Recognition of a WapI family immunity protein by an antibody Fv

The target is a WapI family immunity protein from Bacillales, or possibly one domain of it. Its site is formed mainly by two helical stretches, where charged and amide side chains surround several aliphatic ones.

Target sequence: MEDVNIIMNTETQCLIVEHLYTVENYLTFNIQVKSGGFAGQSNFCISKEKIGEIIQSLEEAYEKLSGRSQIDDYDSDAHLVIKATRLGKVTVSGQIGGSHQEHSMRFEFTSDQTVLERLINLFNVLIR

Starting Fv: VH: QVQLQESGAEVMKPGASVKISCKATGYTSTRSFTEWVKQRPGHGLEWIGEIYLPKGKVYYNEKFKGKATFTADTSSNTAYMQLSSLTSEDSAVYYCARNVIVPQYWGQGTTLTVSS VL: DIELTQSPATLSVTPGDSVSLSCRASQSVYNFLHWYQQKSHESPRLLIKYASSLQSGIPSRFSGSGSGTDFTLSINSVETEDFGMYFCQQIFDTTLTFGGGTKLEIK

In silico complex, binder last:
Amino acid sequence: MEDVNIIMNTETQCLIVEHLYTVENYLTFNIQVKSGGFAGQSNFCISKEKIGEIIQSLEEAYEKLSGRSQIDDYDSDAHLVIKATRLGKVTVSGQIGGSHQEHSMRFEFTSDQTVLERLINLFNVLIR
Amino acid sequence: QVQLQESGAEVMKPGASVKISCKATGYTSTRSFTEWVKQRPGHGLEWIGEIYLPKGKVYYNEKFKGKATFTADTSSNTAYMQLSSLTSEDSAVYYCARNVIVPQYWGQGTTLTVSS
Amino acid sequence: DIELTQSPATLSVTPGDSVSLSCRASQSVYNFLHWYQQKSHESPRLLIKYASSLQSGIPSRFSGSGSGTDFTLSINSVETEDFGMYFCQQIFDTTLTFGGGTKLEIK
Repeated sequence: MEDVNIIMNTETQCLIVEHLYTVENYLTFNIQVKSGGFAGQSNFCISKEKIGEIIQSLEEAYEKLSGRSQIDDYDSDAHLVIKATRLGKVTVSGQIGGSHQEHSMRFEFTSDQTVLERLINLFNVLIR
Repeated sequence: QVQLQESGAEVMKPGASVKISCKATGYTSTRSFTEWVKQRPGHGLEWIGEIYLPKGKVYYNEKFKGKATFTADTSSNTAYMQLSSLTSEDSAVYYCARNVIVPQYWGQGTTLTVSS
Repeated sequence: DIELTQSPATLSVTPGDSVSLSCRASQSVYNFLHWYQQKSHESPRLLIKYASSLQSGIPSRFSGSGSGTDFTLSINSVETEDFGMYFCQQIFDTTLTFGGGTKLEIK
């Protein structure tokens, strides 16, 4: 059984994006990351307008095998960057937790186009 | 590669029910929405609703609640729309469309004629 | 429901002309707007997703712009195969709606 929130989950790498709630046009997610022996989670608040832009950039990256999508927390400098390359590789990078908070974690790992596919699917389901 | 084949044209009496099928062939994702759209001359395109697979969650345009019912058979990759209590207002071309990660695919349309 | 108003209803042009088709939403749909072409006796064909993303296989003479309530589909140097109906669709609301369409026809 496949959980839509699990974008990837391997022995050494994890990206889980769980929608918690929506208030008016702002969606709040818990985002969990594991990379290089480090693990962290924080909440991201993302406007519905930004979700539209994110879906657009993810789909373009998926189709063109190039470009990037940026996912920013409204309340802090926490963020994700999903970057595609021409060899079908996808880099996932960013910061969990805001730099003004007690703890934050910068990370980067390499995966493949399934990250793009699963993020696109997640966000399309959520905006319905 | 992906193709959506709808069931053939139907001629029905008022008060009857009809079930239109939309079968996907070729490479497909395990996750997708199937959209249903009505087109009448002079009325443009109307969204009837959608069904999300594999979970089978349905979303209806309020205008079509009670008129349309969506089901699916995941083993045959086929979505269905049943229209009940048919009237002449239901005479139209009905399209299915499948939203997978780009591009979008459309069926060829099913013409429904309701006449007495 | 969110209403989409397309204008003009009919646009008569000569091949080679450049045109713009308008779609206005009754409330903001942000970038959640798609454009379709439908030729006679054919299924709709997706041209533009999310206001501005040109779909694979669609000629680069097509482009989309706008956000919020005002959207434009532009065709640079109309070709004979471009004549037909054009529809906008919003996917922001839980009920998806289409505009009434613009007919692009030869003069």

The structures and effects on binding described here are a model's presumably reasonable guesses, and none has been measured. Numbering is sequential along each chain and follows no antibody scheme. Binder residues are marked VH or VL, and unmarked residues belong to the target. Each candidate is made from, and compared with, the incumbent, the best design so far.

The first candidate combines VH Tyr59→Asp and Ile101→Pro with VL Ser52→Gln and Ser56→Lys, and is predicted to bind worse. VH 59 no longer rests against Arg128, and the proline in CDR-H3 keeps Ile120 but trades Tyr62 and Glu117 for Asn124. The VL replacements give up hydrogen bonds to Gln56 and Glu63. Any of these losses could contribute.

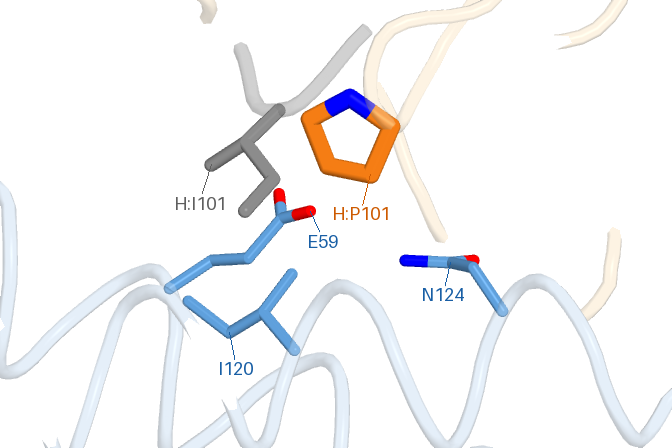
VH Ile101→Pro near Glu59, Ile120 and Asn124, with the old binder laid onto the new pose, the old side chain gray, the new orange and target residues blue. Here and below, any dashes link polar atoms that lie close in one sampled model; some don't hold up in repeat predictions, and the text doesn't count them.

With VH Tyr52→Trp alone, predicted affinity decreases sharply. The CDR-H2 tyrosine hydrogen-bonds to Asn121 and lies against Val125, whereas the tryptophan variant cannot be placed reliably. The indole is larger and lacks the hydroxyl, so it may suit neither contact.

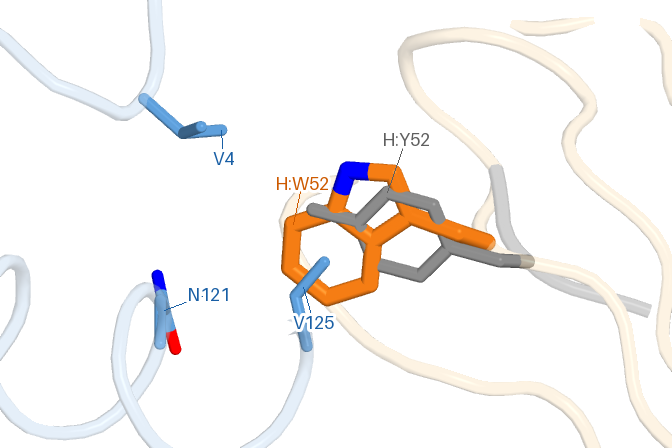
VH Tyr52→Trp with Val4, Asn121 and Val125.

VH Asn99→Tyr and Ile101→Met, together with VL Tyr50→Asn and Phe92→Leu, are predicted to be very harmful. The set removes the VL rings that cover Ile55, Gln56 and Lys48, and adds bulk at VH 99 near Arg128. The resulting pose is too uncertain to single out a cause.

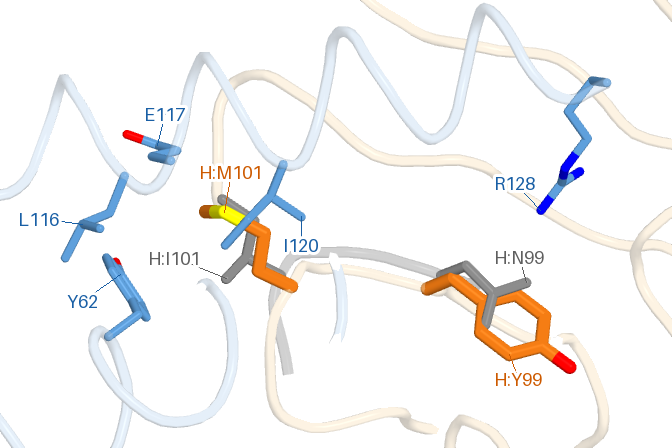
VH Ile101→Met and Asn99→Tyr with Tyr62, Glu117, Ile120 and Arg128.

VL Asn31→Ile is predicted to bind worse. In CDR-L1, the asparagine hydrogen-bonds to the Gly52 backbone and to Gln56, while isoleucine merely leans on Glu53. VL Tyr50 and Ser52 also lose their bonds to Gln56, suggesting that the amide supports a wider polar network.

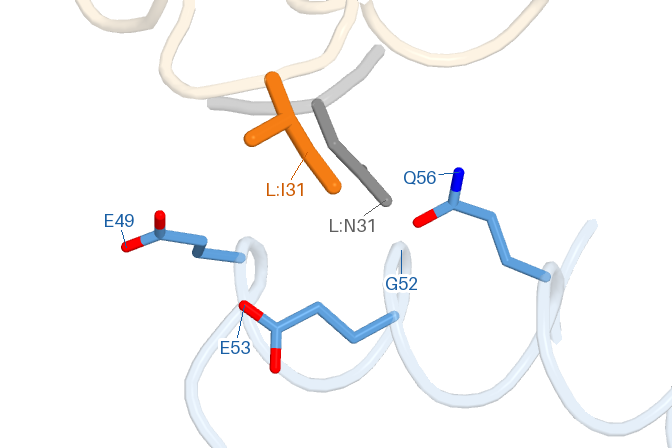
VL Asn31→Ile with Gly52, Glu53 and Gln56.

A candidate carrying VH Phe33→Tyr and Asn99→Ser with VL Phe32→Gly and Lys49→Tyr shows a large decrease in predicted affinity. No dependable pose emerges. Glycine removes the ring that spans Lys48, Gly52 and Ile127, and the framework lysine's salt bridge to Glu59 becomes impossible. Both are plausible costs, though neither is isolated.

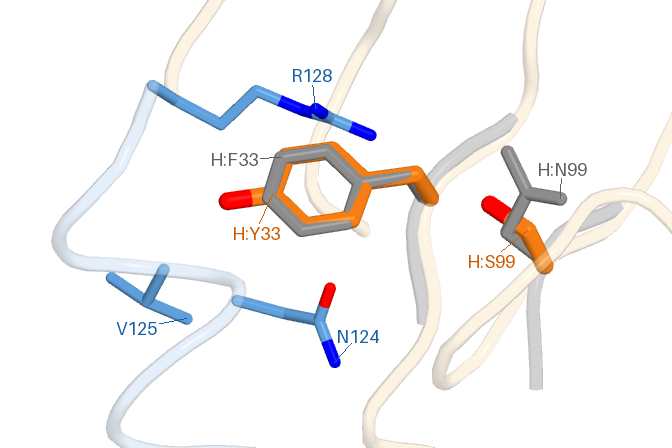
VH Phe33→Tyr and Asn99→Ser, laid onto the incumbent's pose, with Asn124, Val125 and Arg128.

VH Phe33→Met joins VL Phe32→Leu, Tyr50→Leu and Ser56→Lys in a candidate predicted to bind far worse. The methionine loses Val125 and only grazes Arg128. VL Leu32 loses Gly52, VL Leu50 retains packing without the tyrosine's hydrogen bonds, and VL 56 loses its bond to Glu63. Aliphatic chains seem poor substitutes for this group of rings.

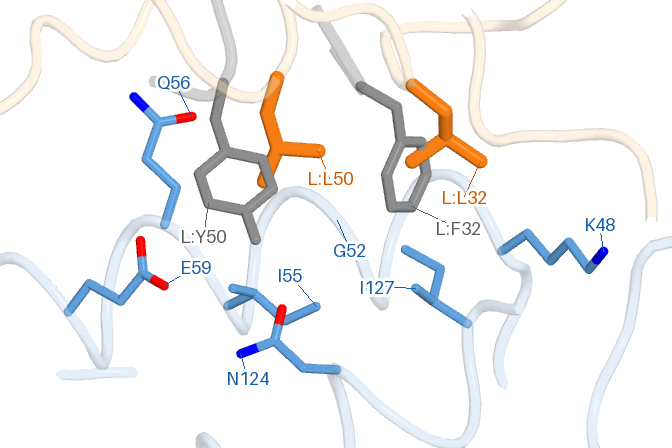
VL Tyr50→Leu and Phe32→Leu with Lys48, Gly52, Ile55, Gln56 and Ile127.

For VH Ser29→Asp, Lys55→Asn and Val102→Ile with VL Ser52→Thr, predicted affinity increases, and the candidate becomes the incumbent. VH Ile102 extends the valine's contact with Glu59 to Glu63, VH Asn55 reaches Met1, and VL Thr52 preserves the bond to Gln56. VH Arg31 switches its salt bridge from Glu2 to Glu117. The new aspartate sits near that same glutamate, a like-charge pairing, so not every replacement need be contributing.

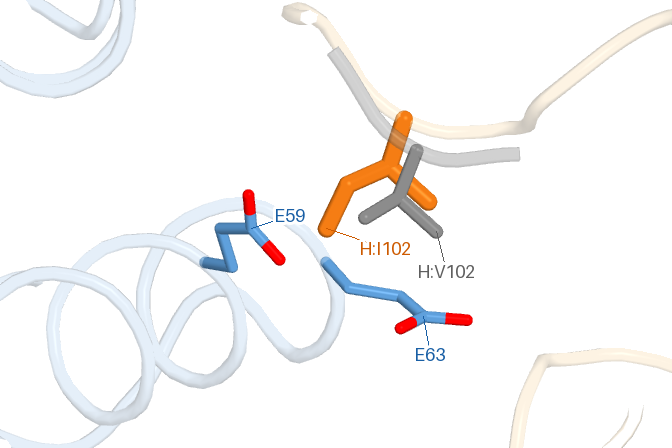
VH Val102→Ile with Glu59 and Glu63.

VH Asp29→Arg and Tyr52→Ile, with VL Tyr50→Leu and Thr94→Ser, are predicted to be strongly harmful. The arginine bonds to Tyr62 and forms a salt bridge with Glu117, but VH Arg31 loses its own. VH Ile52 abandons Asn121 and Val125, and VL Leu50 cannot bond to Asn124. Losing the tyrosines probably outweighs the better charge match.

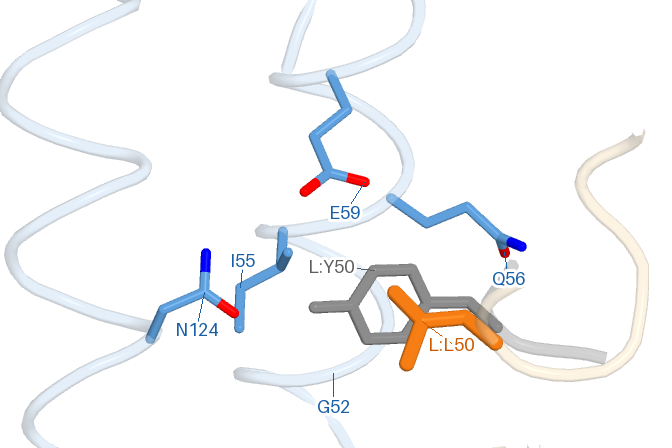
VL Tyr50→Leu with Ile55, Gln56 and Asn124.

VL Tyr30→Phe is predicted to be harmless but no help, and the incumbent stays. Either ring lies against Glu49, so the hydroxyl appears dispensable in this setting.

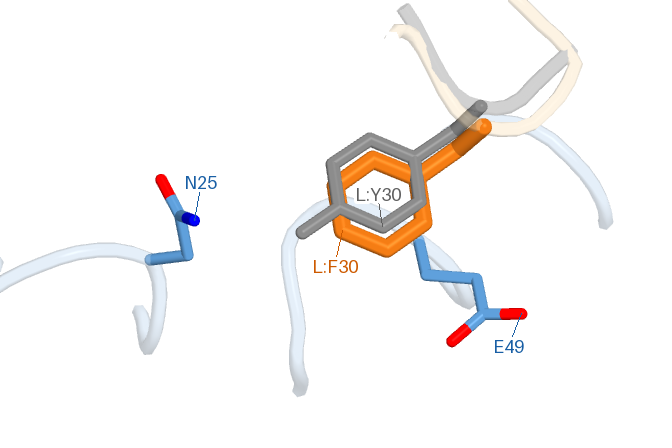
VL Tyr30→Phe with Asn25 and Glu49.

VH Ile102→Leu leaves predicted affinity about the same and is not adopted. Leucine keeps Glu63 but loses Glu59, and the salt bridge from VH Arg31 to Glu117 lapses. Neither lost contact seems decisive.

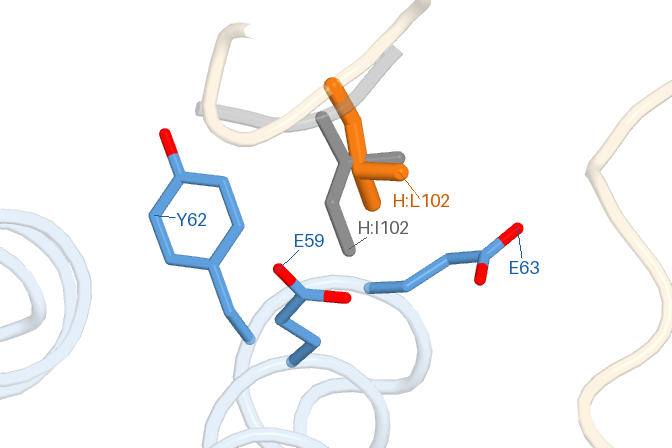
VH Ile102→Leu with Glu59, Tyr62 and Glu63.

VL Phe32→Tyr is predicted to bind better and joins the incumbent. The ring still covers Lys48, Gly52 and Ile127, while the residue now hydrogen-bonds to the backbone of Lys48 and Gly52. The hydroxyl probably earns the gain by adding polar contacts without sacrificing packing. Elsewhere, Arg128 gains a bond to the VL Thr94 backbone and loses its salt bridge with VH Glu35.

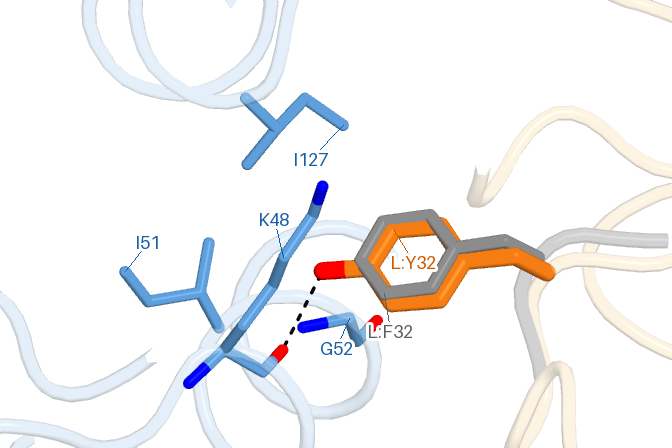
VL Phe32→Tyr with Lys48, Gly52 and Ile127.

Combining VH Tyr52→Leu with VL Tyr30→Phe, Tyr50→Ile and Ile91→Tyr greatly decreases predicted affinity. VL Tyr91 reaches Ile127, but VH 52 and VL 50 lose their bonds to Asn121 and Asn124, despite retaining packing. VL Asn31 also releases Gln56. These polar losses are likelier causes than VL Phe30, which is neutral when tried alone.

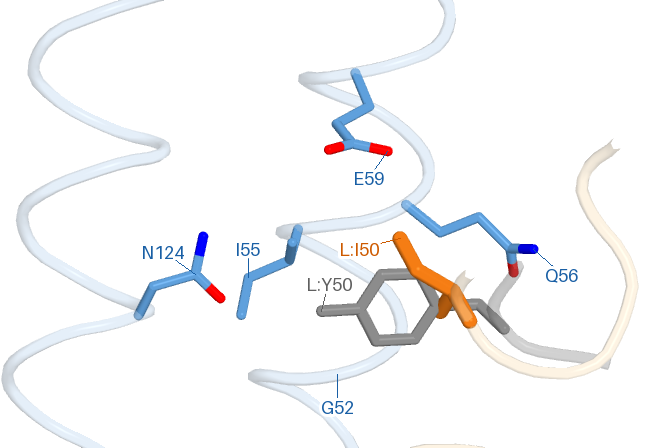
VL Tyr50→Ile with Ile55, Gln56 and Asn124.

VH Val100→Ile with VL Tyr50→Trp, Phe92→Leu and Leu96→Phe is predicted to be helpful, and all four pass into the incumbent. The CDR-L2 tryptophan covers Gly52 as well as Ile55 and Gln56, and bonds to Glu59 in place of Asn124. VH Ile100 now meets Asn124, where valine had no steady contact. In CDR-L3, VL Phe96 maintains contact with Arg128, and VL Leu92 stays against Lys48 without the former backbone bond. VL Tyr30 gains a bond to Asn25. Broader packing may explain the gain, which belongs to the set.

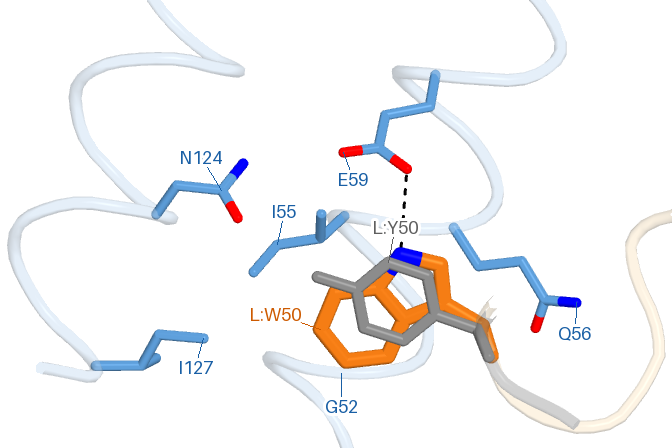
VL Tyr50→Trp with Gly52, Ile55, Gln56, Glu59 and Asn124.

VH Arg31→Glu, Gly56→Arg and Ile101→Leu, with VL Trp50→Tyr, give a candidate predicted to bind worse. VH Glu31 bonds to Asn121 but forfeits the salt bridge to Glu117, and VH Arg56 finds no steady partner. VH Leu101 trades Ile120 and Asn121 for Tyr62. VL Tyr50 regains Asn124 while giving up Gly52 and Glu59. The cost cannot be assigned to one replacement.

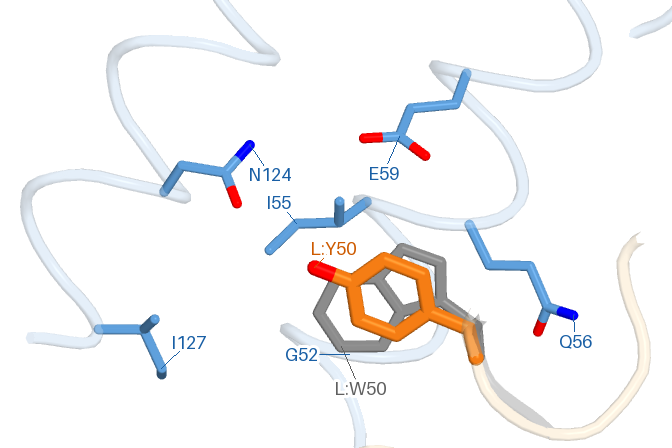
VL Trp50→Tyr with Gly52, Ile55, Gln56, Glu59 and Asn124.

With VH Glu50→Gln, predicted affinity is essentially unchanged, so the glutamate remains. Glutamine replaces the salt bridge to Arg128 with a hydrogen bond and packing, which apparently serve about as well.

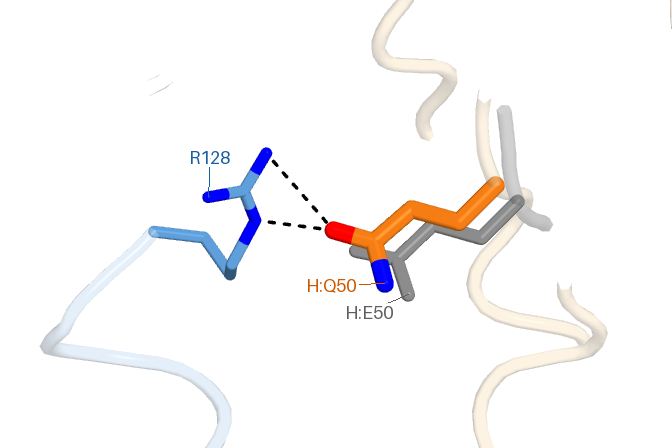
VH Glu50→Gln with Arg128.

The best design overall is the thirteenth candidate, predicted to bind far better than the starting Fv, with a confidently modelled interface. It carries VH Asp29, Asn55, Ile100 and Ile102, and VL Tyr32, Trp50, Thr52, Leu92 and Phe96.

Final Fv: VH: QVQLQESGAEVMKPGASVKISCKATGYTDTRSFTEWVKQRPGHGLEWIGEIYLPNGKVYYNEKFKGKATFTADTSSNTAYMQLSSLTSEDSAVYYCARNIIIPQYWGQGTTLTVSS VL: DIELTQSPATLSVTPGDSVSLSCRASQSVYNYLHWYQQKSHESPRLLIKWATSLQSGIPSRFSGSGSGTDFTLSINSVETEDFGMYFCQQILDTTFTFGGGTKLEIK

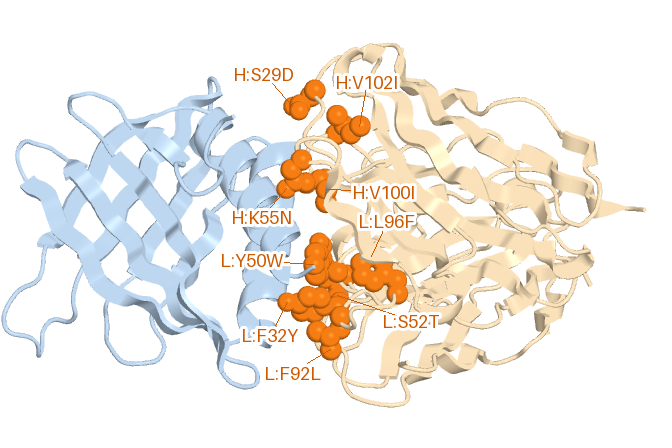
The final complex, with the target pale blue, the binder pale orange and side chains that differ from the start as orange spheres.

Against this target, the predictions favor aromatic side chains that both cover a helix and hydrogen-bond to it. The clearest cases are tyrosine at VL 32, over Lys48, Gly52 and Ile127, and tyrosine at VH 52, beside Asn121 and Val125. Tryptophan at VL 50 fits the same pattern, although it is never tested alone. Around Gln56 they favor small polar groups, especially asparagine at VL 31.

With less direct support, they favor isoleucines at VH 100 and 101 along the helix bearing Ile120 and Asn124, and positive charges at VH 31 and VL 49 opposite Glu117 and Glu59. Arg128 is met by rings at VH 33, VH 59 and VL 96 and by glutamates at VH 35 and 50, the latter replaceable by glutamine. VL 30 and VH 102 tolerate conservative changes. The predictions argue against tryptophan at VH 52, isoleucine at VL 31, and combinations that exchange the central rings for smaller side chains.